# Tuning a nanobody against a Bradyrhizobium helix-turn-helix protein

The surface this nanobody covers is a patch of helices and loops on a helix-turn-helix domain-containing protein from Bradyrhizobium. Acidic side chains lie beside hydrophobic ones, with arginines nearby.

Target sequence: MGRRFASLGLDEVERAELTSLASRRSTAQALALRARIILACAVGEQSKVVATRLGIDPDTVGKWRRRFAEHRLGGLWEPRSGTPRCETGTRPS

Starting nanobody: QVQLQESGGGLVQPGGSLRLSCAASGTTVRYRAMGWYRQAPGKERELVASIYSGGGLLYAESVEGRFTISRDNVKNTLYLQMNSLKPEDTAMYYCRDSETRSWGQGTQVTVSS

Modelled complex:
């Protein structure tokens, strides 16, 4: 069951930067993968389809899509432990 | 509203140095993905350098080793130190906040012999 997402709506700068990250030999593998995830999601592919094509867990695709929707290019990196993981602090779980 | 104001451009000889500044208001520069981009006449805007929320950096291959992106969280300012400037670095340089996709007005850098 693929989740339908609103288009990420990449502008020209975002598309070029993501394309560069995905293709350059100097890009760390994790970052290059995340860039590929976002590029695939931007054309409207469902997370399950993207996950199958890239050979990764659909939950991973969903995570990076959501981070990009919230933070754009800033979502390509995980928060450090020395800063709050949530912007407003911890929530009970 | 995020507002970005670039400064520090100018005319410089090949081999010279400039430091560009991007003063931010309406947001903090700390922990934000921000970057410098440039556009030369007749060319498309291109990435020069980015700094990401986790501290990762990305440089265009043409500037790597010559340019350094940094930020000063006290002054709320993003910097681009440009060393060993070449004529092909001539362009309008723009600061950008990636989360809001906001641009500054740009500052002109001209490198000519």
């Amino acid at each position: 069951m693929g989740r339908r997402f609103a288009s990420l709506g990449l502008d020209e700068v975002e598309r070029a930067e993501l394309t560069s990250l995905a293709s350059r030999r100097s890009t760390a593998q994790a970052l290059a993968l995340r860039a590929r995830i976002i590029l695939a999601c931007a054309v409207g592919e469902q997370s399950k389809v993207v996950a199958t094509r890239l050979g990764i867990d659909p939950d991973t695709v969903g995570k990076w899509r959501r981070r990009f929707a919230e933070h754009r290019l800033g979502g390509l990196w995980e928060p450090r432990s020395g800063t709050p993981r949530c912007e407003t602090g911890t929530r009970p779980s | 509203q995020v507002q970005l104001q670039e400064s520090g451009g100018g005319l410089v000889q090949p081999g010279g140095s400039l430091r560009l500044s991007c003063a931010a208001s309406g947001t903090t520069v700390r922990y934000r993905a921000m970057g410098w981009y440039r556009q030369a006449p007749g060319k498309e805007r291109e990435l020069v350098a980015s700094i990401y929320s986790g501290g990762g950096l990305l440089y265009a291959e043409s500037v790597e080793g010559r340019f350094t992106i940094s930020r000063d969280n006290v002054k709320n300012t993003l910097y681009l130190q440009m060393n060993s400037l070449k004529p092909e670095d001539t362009a309008m340089y723009y600061c950008r906040d990636s989360e809001t996709r906001s641009w500054g007005q740009g500052t002109q850098v001209t490198v000519s012999s």

Nothing here is measured in a lab: the structures and the outcomes are all computed. Numbering runs sequentially along each chain and follows no antibody scheme.

At the start, the binder's CDR2 loop and framework meet target Val13, Glu17 and Leu21, while CDR3 reaches target Asp11, Glu14, His71 and Leu73. Each variant is made from, and compared with, the best design so far, called the parent sequence.

## 1. Position 99, CDR3

Does asparagine in place of Glu99 give the binder better predicted affinity than the starting sequence has?

Result: Yes, better predicted affinity. Glu99 rests against target His71, whereas asparagine only brushes His71, Arg72 and Gly74. Binder Ala33 gains contact with target Leu73, so the shorter, neutral side chain may let the neighbouring loops settle. Asn99 is carried forward.

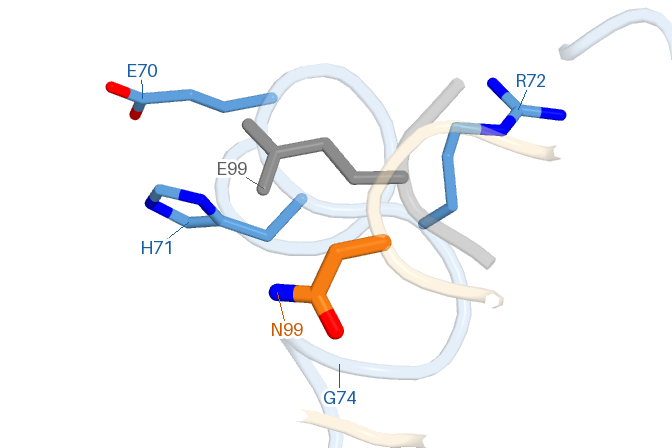
Binder Glu99 (gray) and the asparagine replacing it (orange), with target His71, Arg72 and Gly74 (blue). The close-ups each come from a single predicted structure, whose polar contacts are dashed; the text counts only contacts that most of the models share.

## 2. Position 98, CDR3

Does arginine in place of Ser98 leave modelled binding intact?

Result: No, it is predicted to impair binding severely. Serine fits against target Leu73, but with arginine no reliable pose emerges. A long, charged side chain probably suits this hydrophobic spot poorly.

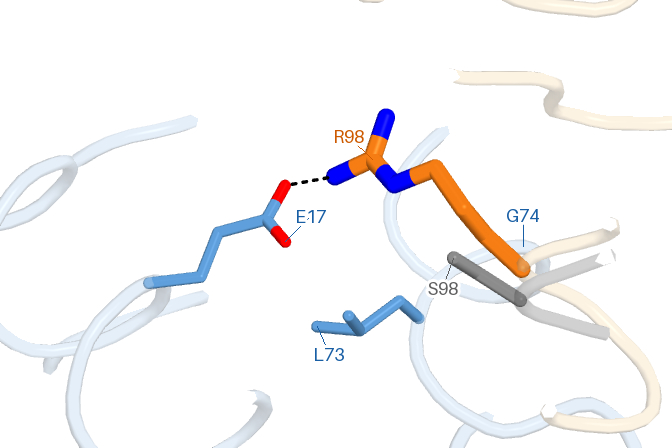
Arginine in place of Ser98, with target Glu17, Leu73 and Gly74.

## 3. Position 101, CDR3

Does tyrosine in place of Arg101 give the target a stronger predicted partner?

Result: No, a far weaker one is predicted. Arginine forms a salt bridge with target Glu14 and a hydrogen bond to the backbone of target Gly9. The tyrosine variant cannot be placed with confidence, which suggests that these bonds outweigh any repulsion between Arg101 and nearby target Arg72.

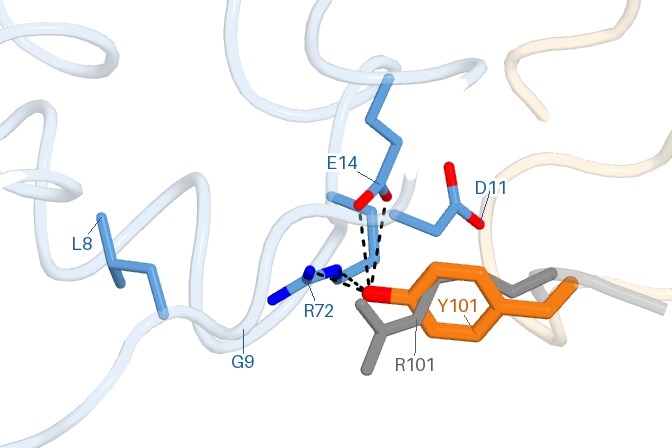
Tyrosine in place of Arg101, with target Gly9, Asp11, Glu14 and Arg72.

## 4. Position 99, CDR3

Is the variant with tyrosine in place of Asn99 expected to bind worse?

Result: Yes, far worse in the prediction. Asparagine lightly touches target His71, Arg72 and Gly74, while tyrosine leaves the pose uncertain. There may be too little room for a ring.

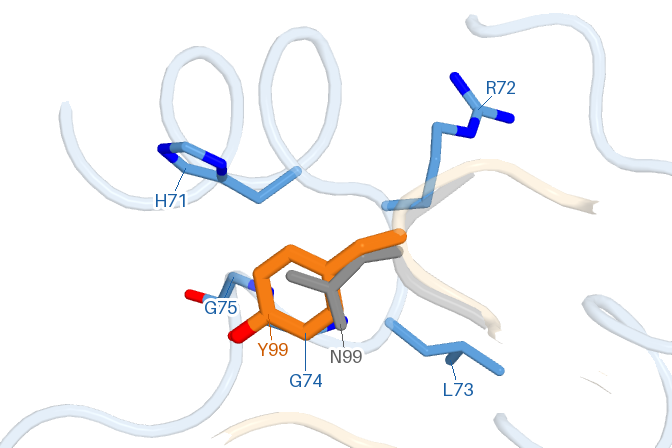
Tyrosine in place of Asn99, laid onto the parent's pose beside target His71 to Gly75.

## 5. Position 50, CDR2

Does glycine in place of Ser50 give better predicted affinity than the parent sequence has?

Result: No, much poorer predicted affinity. Serine hydrogen-bonds to target Glu17. Glycine has no hydroxyl to offer and makes the backbone more flexible, and either change could explain why no convincing complex appears.

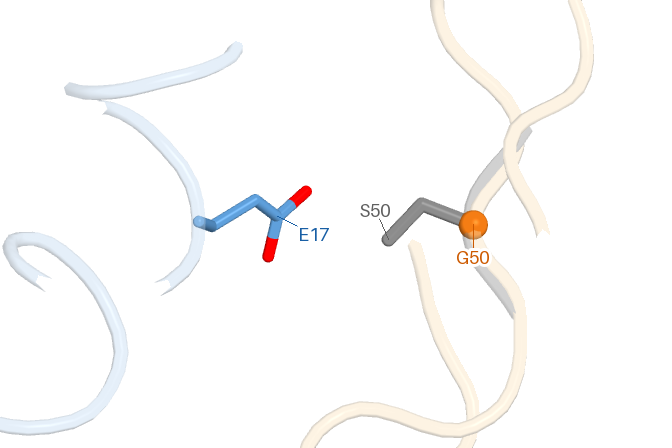
Glycine in place of Ser50, laid onto the parent's pose beside target Glu17.

## 6. Position 99, CDR3

Does arginine in place of Asn99 leave modelled binding intact?

Result: No, it impairs predicted binding. Like asparagine, arginine makes only glancing contacts, now with target Glu70, His71 and Arg72. Binder Tyr52 and Ser98 gain contacts with target Leu73, but packing is lost between binder Tyr52 and target Leu21, and between binder Arg101 and target Glu14. The losses seem to matter more.

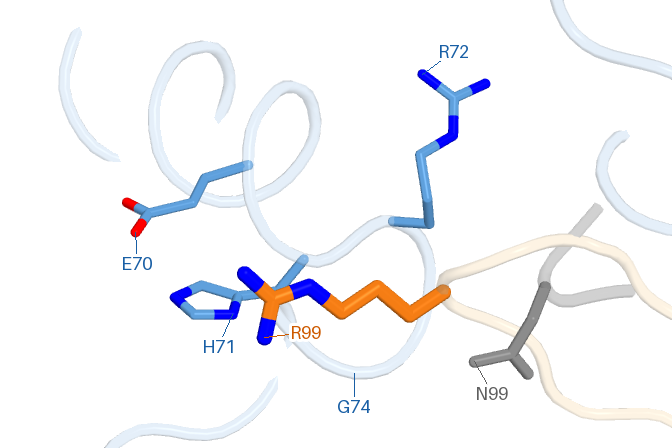
Arginine in place of Asn99, with target Glu70, His71, Arg72 and Gly74.

## 7. Position 96, CDR3

Would valine in place of Arg96 give the target a stronger predicted partner?

Result: No, a much weaker one is expected. Arginine pairs with target Asp11 and lies against target Val13. Valine is hydrophobic but has neither the charge nor the reach for that salt bridge, a likely reason the variant finds no dependable pose.

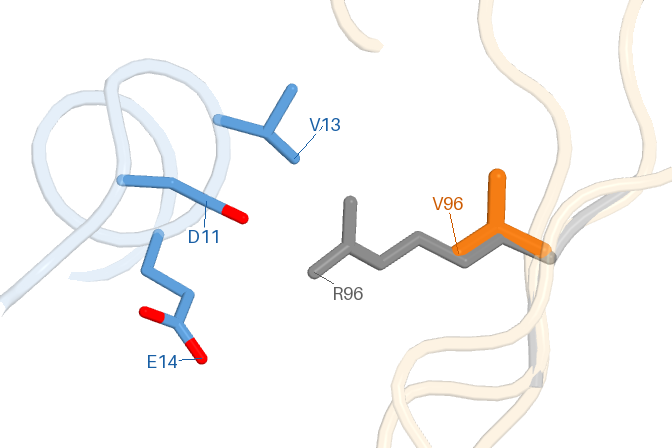
Valine in place of Arg96, laid onto the parent's pose beside target Asp11, Val13 and Glu14.

## 8. Position 99, CDR3

Is the variant with histidine in place of Asn99 expected to bind worse?

Result: Yes, predicted binding is far worse. Histidine still only grazes target His71 and Arg72, along with Glu70, but the binder shifts. Its Tyr52 and Leu58 lose their packing on target Leu21 and Arg24, respectively. As with tyrosine, a ring here appears to disturb the wider interface.

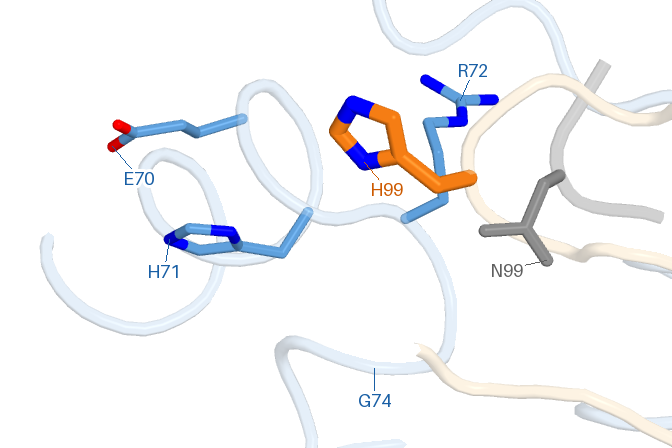
Histidine in place of Asn99, with target Glu70, His71, Arg72 and Gly74.

## 9. Position 96, CDR3

Does tyrosine in place of Arg96 give the binder better predicted affinity?

Result: No, far poorer predicted affinity. No trustworthy pose remains. Since large tyrosine and small valine both fail, size alone seems no substitute for arginine's salt bridge to target Asp11.

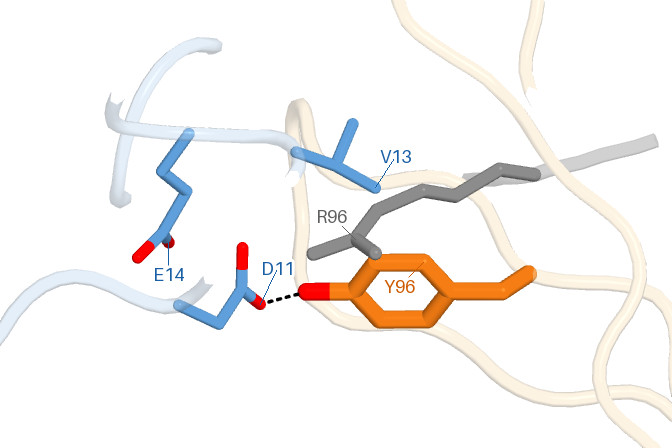
Tyrosine in place of Arg96, with target Asp11, Val13 and Glu14.

## 10. Position 52, CDR2

Does aspartate in place of Tyr52 leave modelled binding intact?

Result: No, it impairs predicted binding. Tyrosine hydrogen-bonds to target Glu17 and leans on target Leu21. Aspartate does neither and puts a negative charge near Glu17, which may be why the binder adopts a different pose.

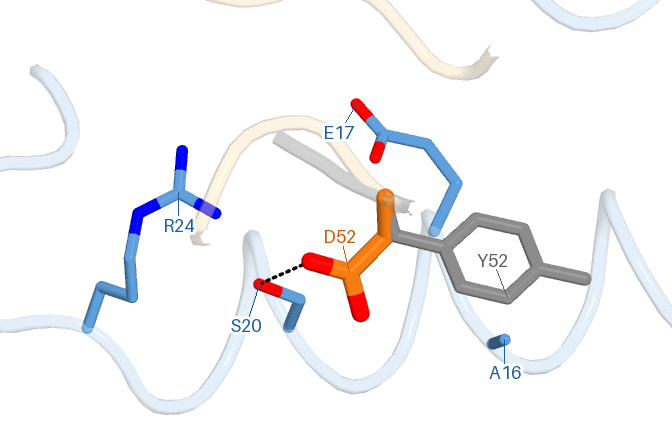
Aspartate in place of Tyr52, with the parent laid onto the new pose near target Glu17, Ser20 and Arg24.

## 11. Position 50, CDR2

Does lysine in place of Ser50 give the target a stronger predicted partner?

Result: No, a weaker one is predicted. Lysine replaces serine's hydrogen bond to target Glu17 with a salt bridge and packing, yet the pose shifts. Together with the glycine variant, this suggests that the site needs a side chain that is both small and able to hydrogen-bond.

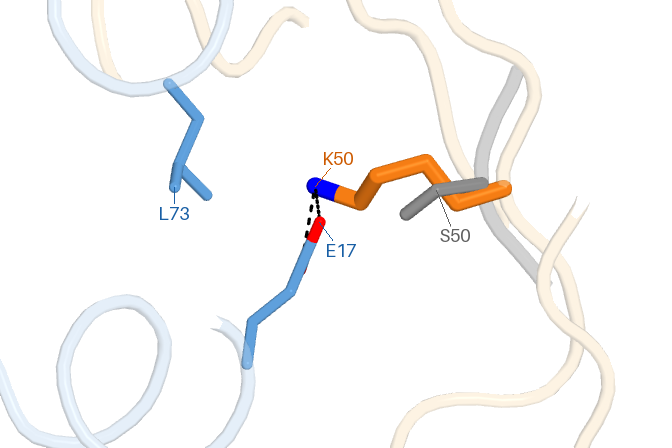
Lysine in place of Ser50, with target Glu17 and Leu73.

## 12. Position 52, CDR2

Is the variant with lysine in place of Tyr52 expected to bind worse?

Result: Yes, much worse in the prediction. Although lysine could complement target Glu17, the binder's placement becomes unreliable. Neither charge tried here helps, so tyrosine's value probably lies in combining a hydroxyl for Glu17 with a ring for target Leu21.

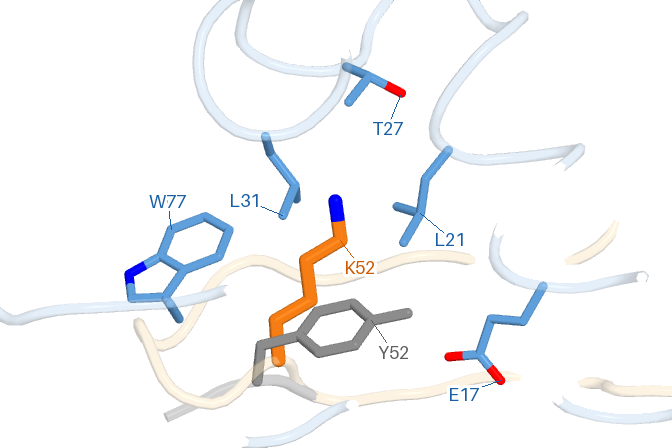
Lysine in place of Tyr52, laid onto the parent's pose beside target Glu17, Leu21 and Trp77.

## 13. Position 56, CDR2

Does alanine in place of Gly56 give better predicted affinity than the parent sequence has?

Result: Yes, better predicted affinity. Glycine skims target Trp77, and alanine skims target Leu31. Elsewhere, binder Glu44 is no longer close to the like-charged target Glu12. These small changes do not clearly explain the gain, though alanine may stiffen the loop. Ala56 joins Asn99 in the parent sequence.

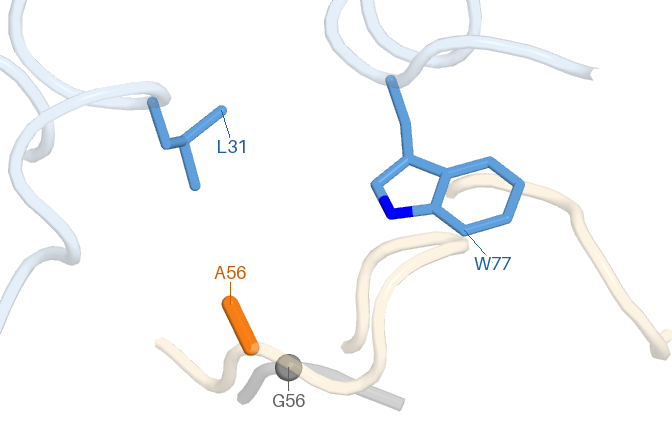
Alanine in place of Gly56, with target Leu31 and Trp77.

## 14. Position 99, CDR3

Does threonine in place of Asn99 leave modelled binding intact?

Result: No, it impairs predicted binding. Threonine trades asparagine's light contacts for packing against target His71, as the original glutamate had. Closer contact there apparently brings no benefit, and since threonine is small, bulk alone cannot explain this position's preferences.

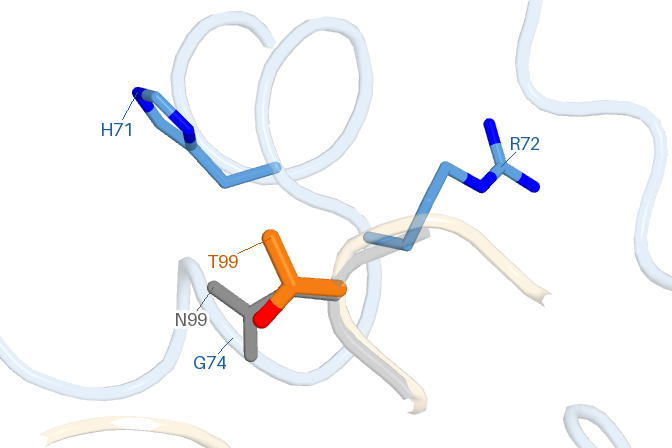
Threonine in place of Asn99, with target His71, Arg72 and Gly74.

## 15. Position 28, CDR1

Would serine in place of Thr28 give the target a stronger predicted partner?

Result: No, a roughly equivalent one is predicted. Neither residue makes lasting contact with the target. Binder Glu44 comes near target Glu12 again, with little apparent cost. The parent sequence keeps Thr28.

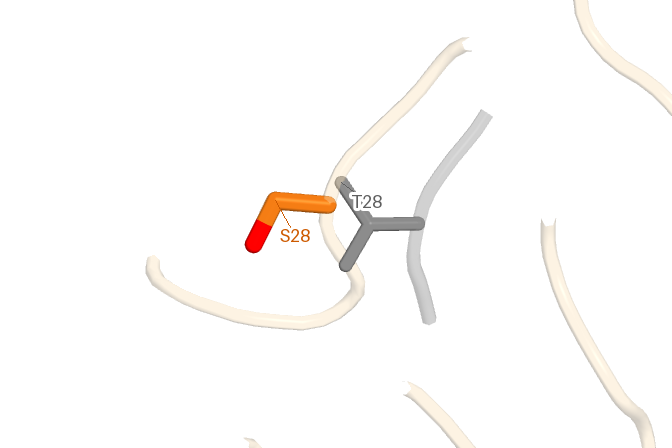
Serine in place of Thr28, with no target residue near enough to draw.

## 16. Position 58, CDR2

Is the variant with phenylalanine in place of Leu58 expected to bind worse?

Result: Yes, predicted binding is far worse. Both side chains lie against target Ser20, Leu21 and Arg24, but binder Tyr52 loses its packing on target Glu17. The rigid ring may crowd its neighbours, though the contacts hardly account for so large a drop.

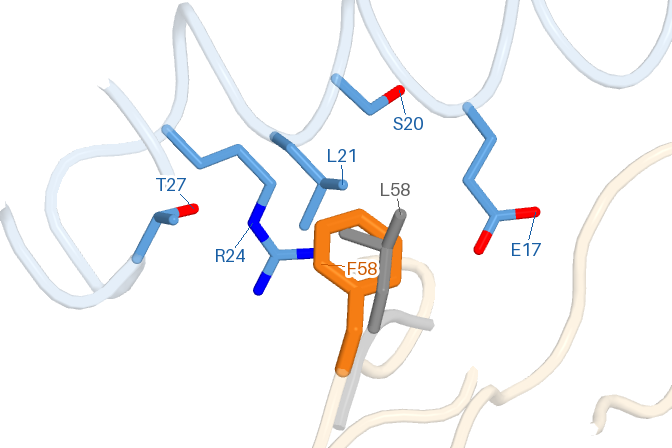
Phenylalanine in place of Leu58, with target Glu17, Ser20, Leu21 and Arg24.

## 17. Position 33, CDR1

Does valine in place of Ala33 give the binder better predicted affinity?

Result: No, poorer predicted affinity. Alanine sits against target Leu73, and valine reaches target Gly74 as well. The extra contact may reflect crowding in a space that one methyl group already fills.

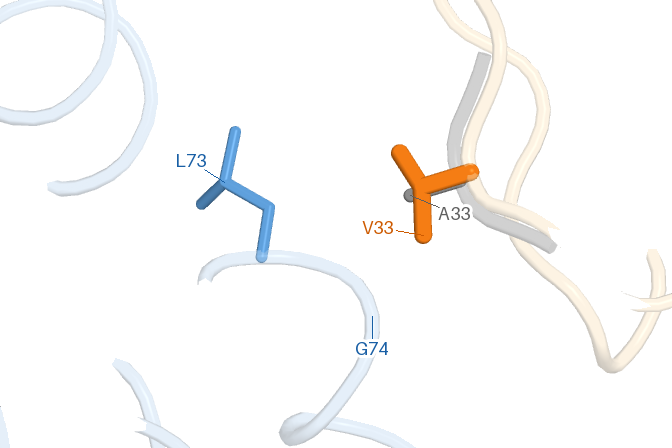
Valine in place of Ala33, with target Leu73 and Gly74.

## 18. Position 98, CDR3

Does asparagine in place of Ser98 leave modelled binding intact?

Result: Yes, and it improves predicted binding. Asparagine keeps the packing on target Leu73, and the two backbones now share a hydrogen bond. Binder Tyr31 gains packing on target Trp77, and binder Ser53 bonds to the backbone of target Gly74. On target Glu17, binder Tyr37 gains packing as Tyr52 loses it. Unlike arginine, this compact, neutral residue seems to help the loops seat themselves. Asn98 is kept.

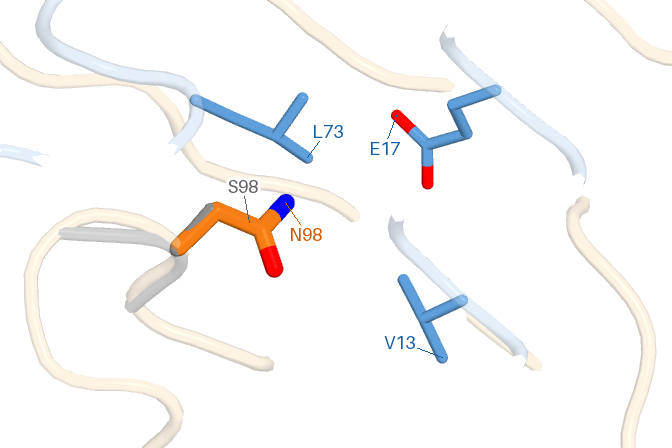
Asparagine in place of Ser98, with target Val13, Glu17 and Leu73.

## What this target wants from a binder

The best design carries Ala56, Asn98 and Asn99. It is predicted to bind far better than the start, with a confidently modelled interface.

Final nanobody: QVQLQESGGGLVQPGGSLRLSCAASGTTVRYRAMGWYRQAPGKERELVASIYSGGALLYAESVEGRFTISRDNVKNTLYLQMNSLKPEDTAMYYCRDNNTRSWGQGTQVTVSS

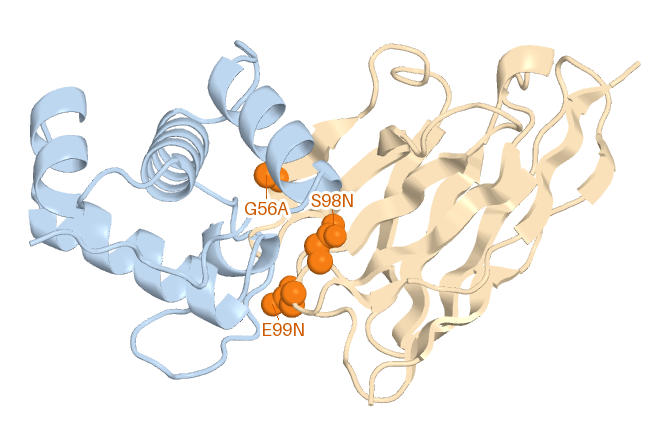
The final complex, with the target in pale blue, the binder in pale orange and the substituted side chains as orange spheres.

The predictions favor arginines at binder positions 96 and 101, which between them pair with target Asp11 and Glu14. Around target Glu17 they favor neutral hydrogen bonds, supplied by binder Tyr37, Ser50 and Tyr52. Framework Tyr37 and Trp103 also cover target Val13, though neither is varied here.

Elsewhere they favor binder side chains of modest size: leucine at 58 against target Leu21, alanine at 33 and asparagine at 98 against target Leu73, and alanine at 56 and asparagine at 99 where contact is light.

They disfavor removing either arginine, putting a charge at 52, using glycine or lysine at 50, and placing arginine at 98. Extra bulk at 33 or 58 also fares poorly, as does every alternative to asparagine tried at 99, especially the rings.